Student: The target is a toxin from Actinomycetota.

Target sequence: MELSEAPIWASARRHGVDDADIRHVLRNFFATADDRVDDDVTLFLGADRAGNLVEVGVLDTDEGPVIIHAMRGRIERFFPLRG

Starting minibinder: MMSKEEEAFEIMLNLYEKGKEILEEKSGEKFPENSEELSKFARAYLEALISYLETGDESLMEEVKEEAKEKGNDPVMKEIYNLFFKKFEEVKKQ

The two are predicted to dock like this:
Amino acid sequence: MELSEAPIWASARRHGVDDADIRHVLRNFFATADDRVDDDVTLFLGADRAGNLVEVGVLDTDEGPVIIHAMRGRIERFFPLRG
Amino acid sequence: MMSKEEEAFEIMLNLYEKGKEILEEKSGEKFPENSEELSKFARAYLEALISYLETGDESLMEEVKEEAKEKGNDPVMKEIYNLFFKKFEEVKKQ
């Protein structure tokens, strides 16, 4: 099952990233990180269709993955050794 | 001091930004297709660069080069691939 086809919740649209850009990131991500607050959330870093870096958050639920967060420009979480 | 993974990631992001600039300038109608290809290529390059920096093994980078050759003749993408591979040669000379 393709992650990029997961349902997109309203929370993921809050910062103005279009659905198609969200799905583009999930097809072409560079790195992942676990969310610090919620162990069931995985953060993905990739590019939208215009090449801008975007962070997408995916929640793992009993019914499958759900896209709950998307925002441009949040890359600090993907440098694990930046103290 | 940076880890080898962090070093590779910074190198890849710098190259990615340069590649994006080339796409914006030169791709025209092909921008969506080429943008998707750039992202896939950058991800594969990152994994190969990490492998090289951690182990000295070039085999993953060789696979990335072969896949780039198979993707055909788009001159804009060839320019970008050359930018990435030129950087890898510089990294090897350190």

All structures and binding effects here are predicted from computer models rather than measured.

In helix 1, the binder's Tyr16 packs against the target's Phe30, Ala47, Gly51 and Leu53 and hydrogen-bonds to the Gly51 backbone. Is the predicted effect of Y16V on affinity positive, negative, or null?

Tutor: Negative, so the starting design remains the current lead. No reliable binding pose emerges. Valine probably cannot fill the ring's space, and it lacks a hydrogen-bonding side chain.

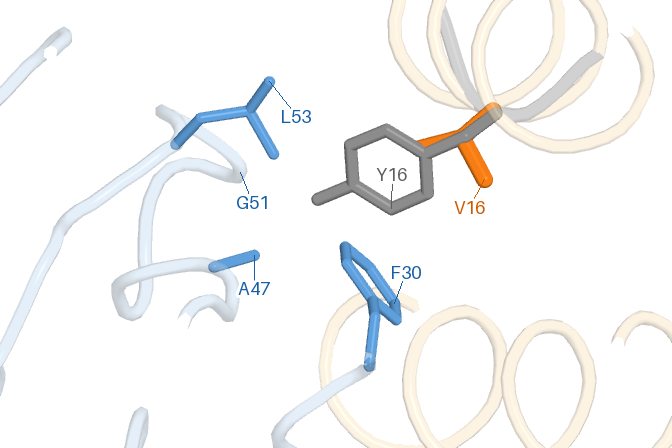
Y16V overlaid on the earlier design's pose, with the old side chain gray, the new one orange, and target Phe30, Ala47, Gly51 and Leu53 blue. These views use one predicted model apiece and draw its polar contacts as dashes; the discussion ignores those that don't recur across predictions.

Student: Leu46, in binder helix 2, just grazes the target's Phe30. Say we engineer in L46Y. Gain, loss, or no real change in binding?

Tutor: A predicted gain, making this the current lead. Tyrosine brushes the target's Phe30, Ala31 and Phe79. Its longer reach may help cover this hydrophobic patch, though the contacts are light.

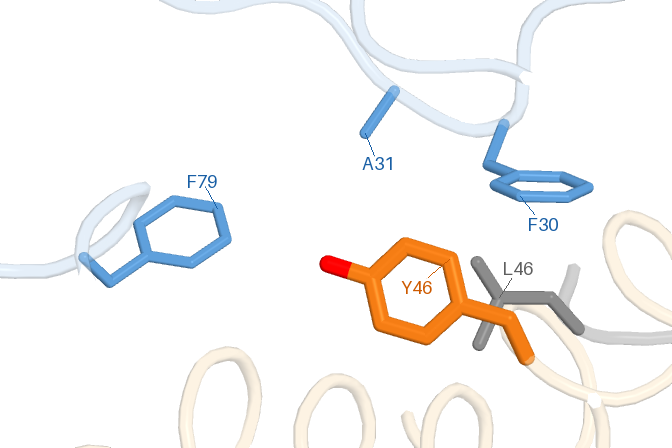
L46Y with target Phe30, Ala31 and Phe79.

Student: The binder's Met1 sits in a loop, making no lasting target contact. How does M1S affect recognition?

Tutor: Modelled recognition improves, and we keep the change. Serine makes no lasting contact either, so the interface offers no explanation.

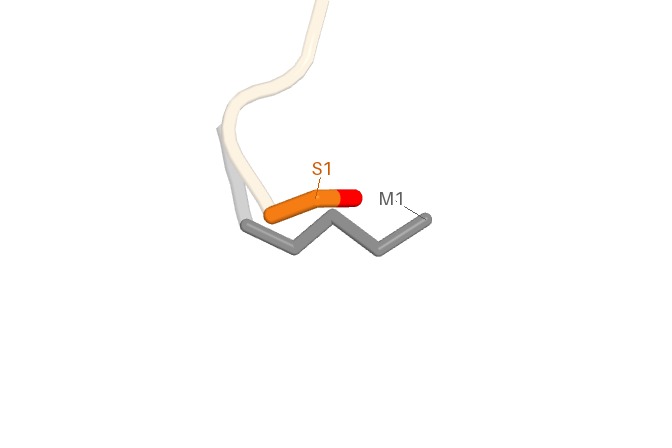
M1S, with no target residue close enough to draw.

Student: Pro32, early in binder helix 2, has no consistent target contact. What is the expected affinity change for P32E?

Tutor: A large decrease, so proline stays. Glutamate packs against the target's Arg49, while binder Tyr16 gains contact with target Ala47 and binder Lys20 hydrogen-bonds to the target's Gly51 backbone. These additions don't explain the drop; perhaps proline's rigidity shapes the start of the helix.

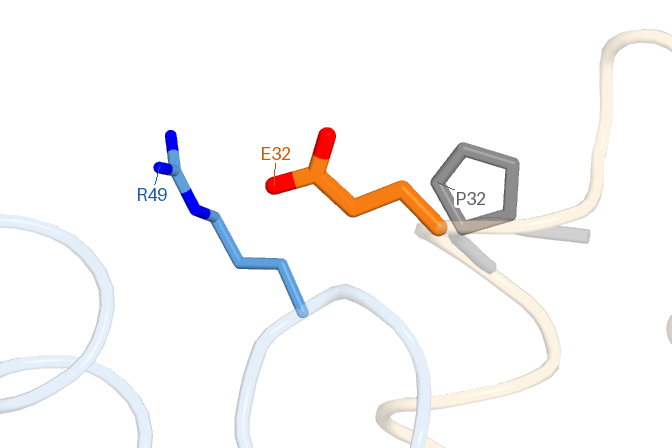
P32E with target Arg49.

Student: Glu36, in binder helix 2, rests against the target's His24. Is E36Y positive, negative, or null?

Tutor: Negative, by prediction, and the current lead stands. Tyrosine touches the target's His24 and Asn28, and the binder's Arg43 and Tyr46 gain contacts too. Even so, this polar spot may prefer a charged side chain.

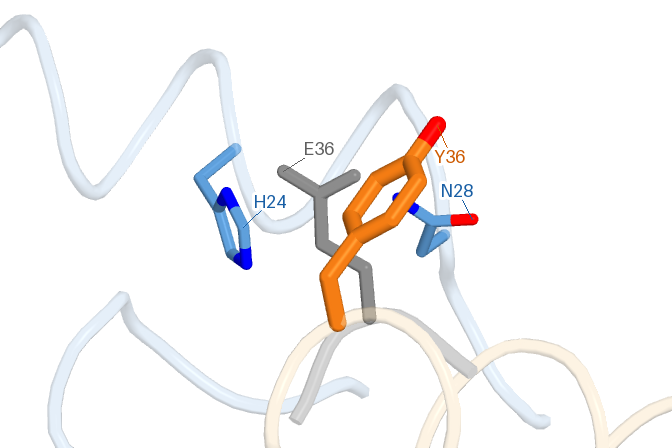
E36Y with target His24 and Asn28.

Student: Arg43, on that same helix, lies against the target's Phe29 and Phe30. Say we try R43Y. Gain, loss, or no real change?

Tutor: A large predicted loss, with no dependable pose, so arginine stays. Its long, flexible chain may follow this surface in a way a stiff ring cannot.

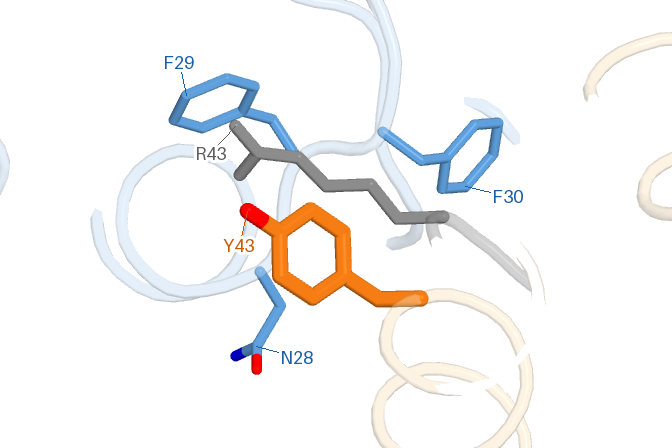
R43Y with target Asn28, Phe29 and Phe30.

Student: In helix 1, the binder's Glu6 packs against the target's Phe79. Could you help me understand what E6F does to recognition?

Tutor: Predicted recognition suffers badly, and we keep glutamate. The new ring still meets Phe79, but binder Phe9 loses target Ala31. Bulk may disturb neighbouring packing. Charge could matter too, since Glu6 forms a salt bridge with target Arg82 in the starting design.

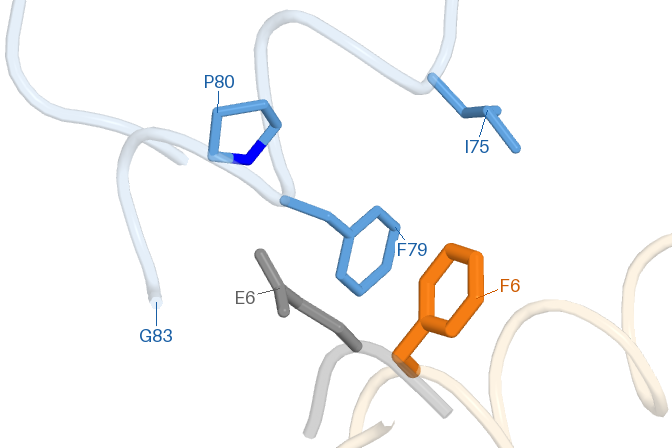
E6F with target Ile75, Phe79, Pro80 and Gly83.

Student: Ser35, in binder helix 2, only skims the target's Arg49 and Gly51. What affinity change is expected for S35L?

Tutor: An increase, and it joins the current lead. Leucine packs against both residues, although binder Glu36 loses its packing with target His24. The larger nonpolar side chain probably fits against this loop region better.

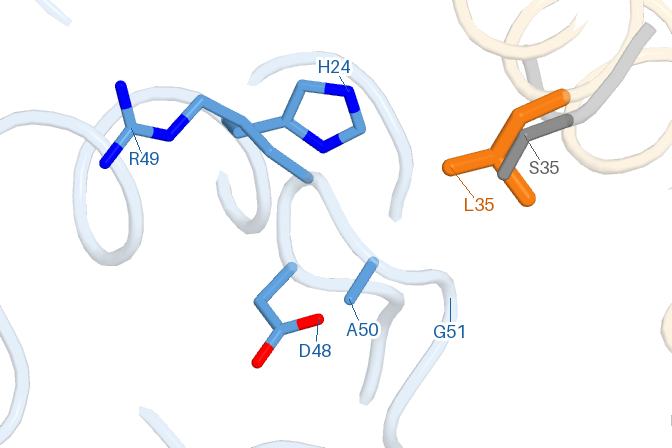
S35L with target His24, Asp48, Arg49, Ala50 and Gly51.

Student: The binder's Tyr16 now contacts target Phe30 and Leu53 and hydrogen-bonds to the Gly51 backbone. Is Y16H positive, negative, or null?

Tutor: The prediction is negative, so tyrosine remains. Histidine keeps only Phe30. Like valine, it seems too short to span the site and reach that backbone.

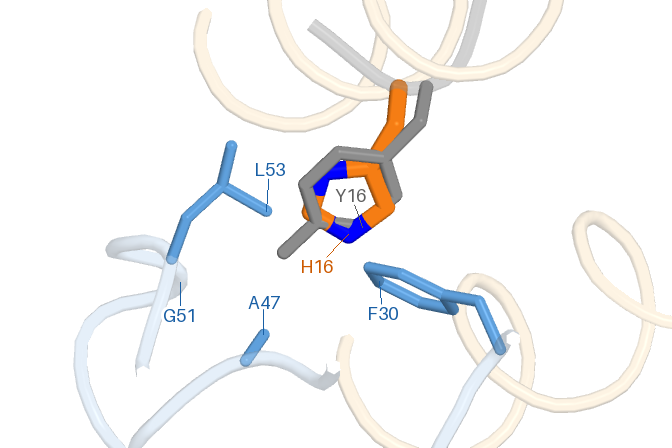
Y16H with target Phe30, Ala47, Gly51 and Leu53.

Student: The binder's Glu36 now only brushes target His24 and Asn28. Say we introduce E36M. Gain, loss, or no real change?

Tutor: A large computed loss, so glutamate stays. Methionine just grazes Asn28. Binder Ser39 loses that target residue, while binder Glu6 and Leu35 pick up target Pro80 and Ala50, respectively. Both replacements at 36 remove a negative charge, which may be what counts.

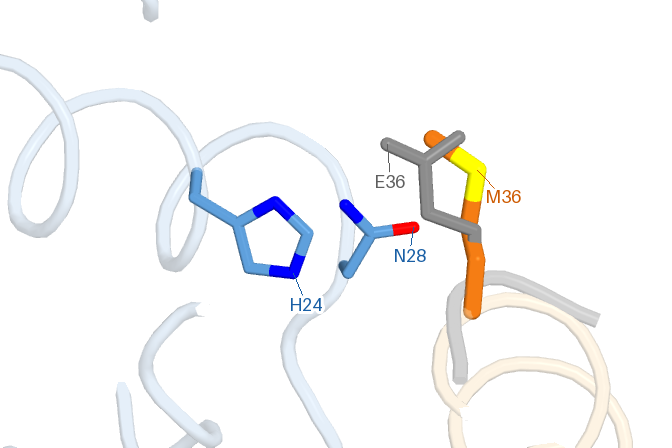
E36M with target His24 and Asn28.

Student: Leu13, in binder helix 1, sits against the target's Leu53. How does L13M affect recognition?

Tutor: Recognition suffers in the model, and leucine is retained. Methionine reaches target Phe30 as well as Leu53, but neighbouring contacts shift. Binder Phe9 trades target Ala31 for Phe30 and Ile75, binder Ala42 loses Phe30, and the hydrogen bond to target Gly51 passes from binder Tyr16 to Lys20. That rearrangement may cost more than it adds.

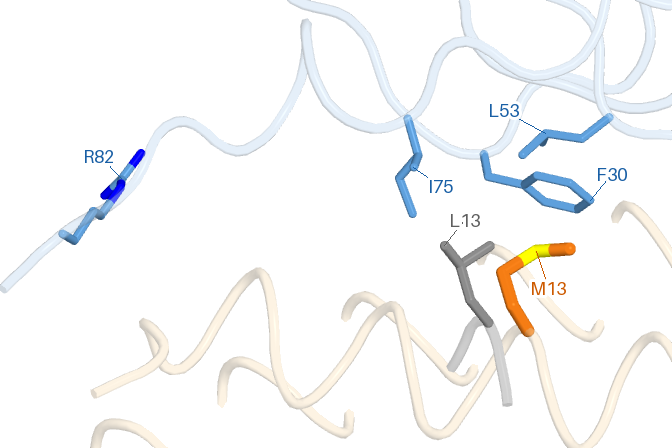
L13M with target Phe30, Leu53, Ile75 and Arg82.

Student: Ala42, in binder helix 2, touches the target's Phe30. What is the expected affinity change for A42L?

Tutor: An increase, so this becomes the current lead. Leucine also packs against Phe30, and binder Tyr46 settles onto target Ala31. Leucine likely fills space beside the ring that alanine leaves empty.

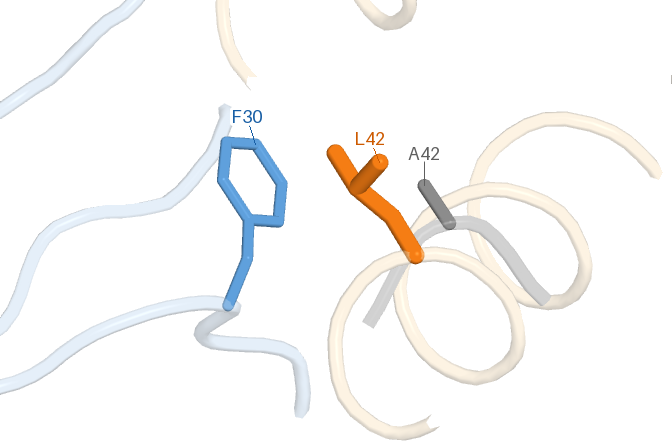
A42L with target Phe30.

Student: The binder's Met12 meets that same Phe30 from helix 1. Is M12A positive, negative, or null?

Tutor: Essentially null in the prediction, so the current lead is unchanged. Alanine hardly reaches Phe30, and binder Tyr16 loses it, but binder Phe9 and Tyr46 take up contact with it, perhaps compensating.

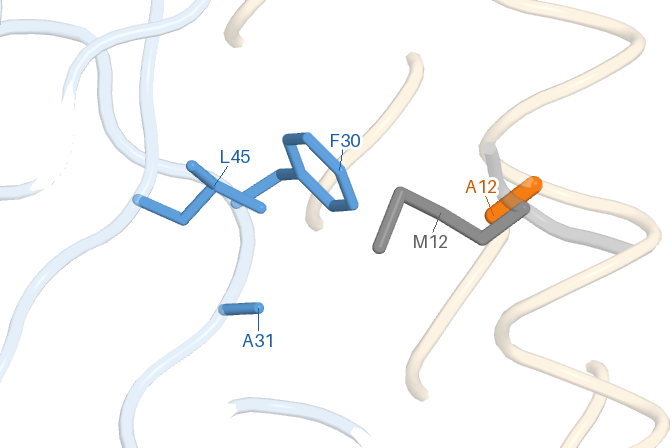
M12A with target Phe30, Ala31 and Leu45.

Student: The binder's Leu42 lies against target Phe30. Say we make L42Y. Gain, loss, or no real change?

Tutor: A large predicted loss, and leucine stays. Tyrosine still touches Phe30, and binder Lys20 gains a hydrogen bond to target Asn52, but binder Met12 loses Phe30. The space seems big enough for leucine and too tight for tyrosine.

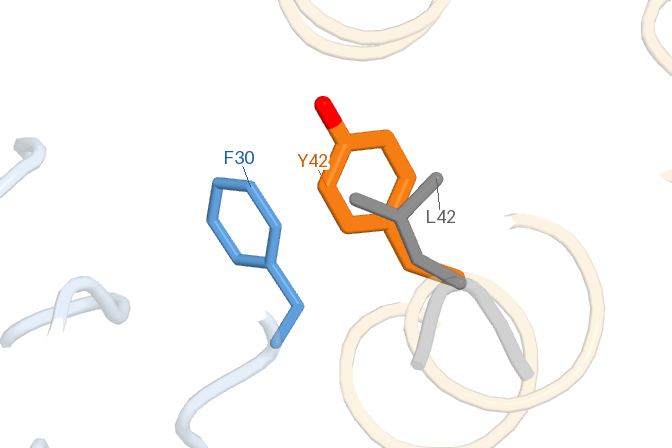
L42Y with target Phe30.

Student: Glu25, in binder helix 1, makes no persistent target contact. What does E25K do to recognition?

Tutor: Modelled recognition looks essentially the same, so we leave glutamate. Lysine also stays clear of the target, which is probably why the charge reversal matters little.

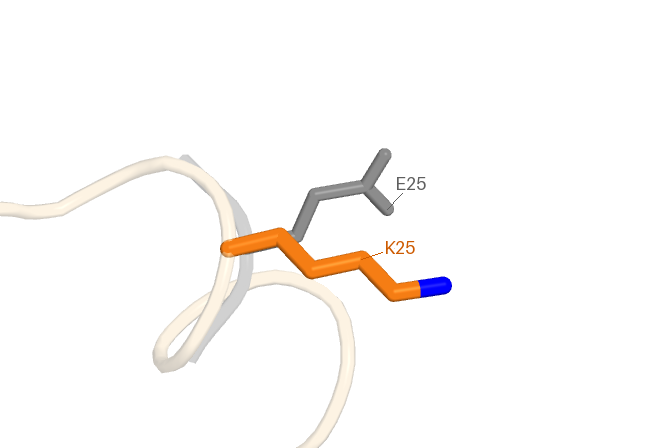
E25K, with no target residue close enough to draw.

Student: Glu17, also in binder helix 1, lightly touches target Leu53. What affinity change is expected for E17Q?

Tutor: None to speak of, and the current lead holds. Glutamine has no steady target contact, suggesting that the light touch contributes little.

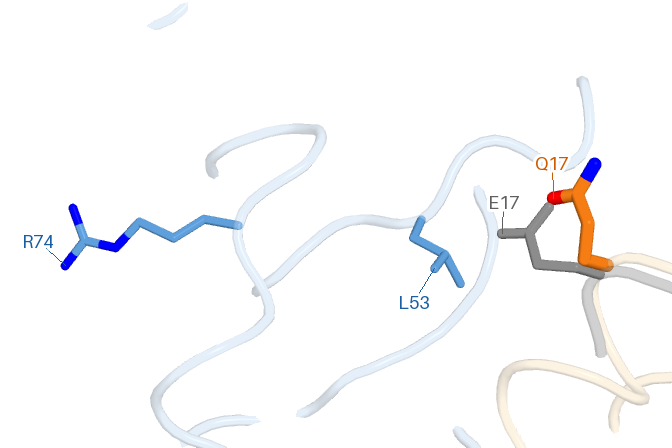
E17Q with target Leu53 and Arg74.

Student: Which design is best overall?

Tutor: The one carrying M1S, S35L, A42L and L46Y. It is predicted to bind far better than the start, with a confidently modelled interface.

Final sequence: SMSKEEEAFEIMLNLYEKGKEILEEKSGEKFPENLEELSKFLRAYYEALISYLETGDESLMEEVKEEAKEKGNDPVMKEIYNLFFKKFEEVKKQ

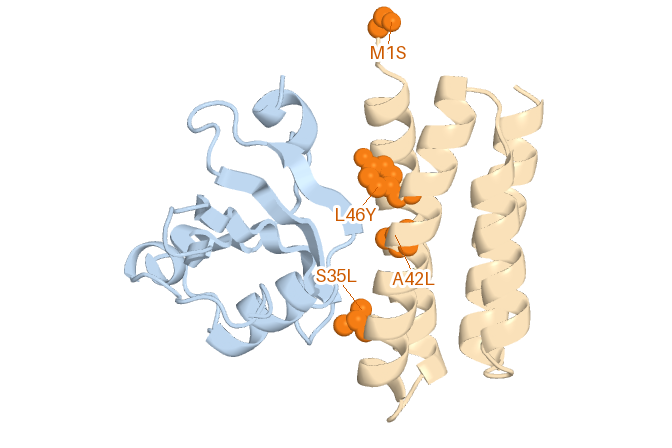
The final complex, with the target pale blue, the binder pale orange, and side chains that differ from the start as orange spheres.

Student: What does this target want from a binder?

Tutor: The predictions favor close hydrophobic packing around the target's Phe30, shared between both binder helices. On the binder, that means Tyr16 for its reach and its hydrogen bond to target Gly51, leucine at 13 and 42, and Arg43 along target Phe29 and Phe30. Tyr46 extends the coverage to target Ala31, while Leu35 suits target Arg49 and Gly51. Binder Phe9 covers target Leu45, Phe78 and Phe79, though no change tests it directly.

They also favor keeping the binder's Pro32 and its glutamates at 6 and 36, whereas positions 12, 17 and 25 tolerate the changes tried. Avoid shortening Tyr16 or placing aromatic rings at 6, 36, 42 or 43, and don't assume that extra contacts alone mean stronger predicted binding.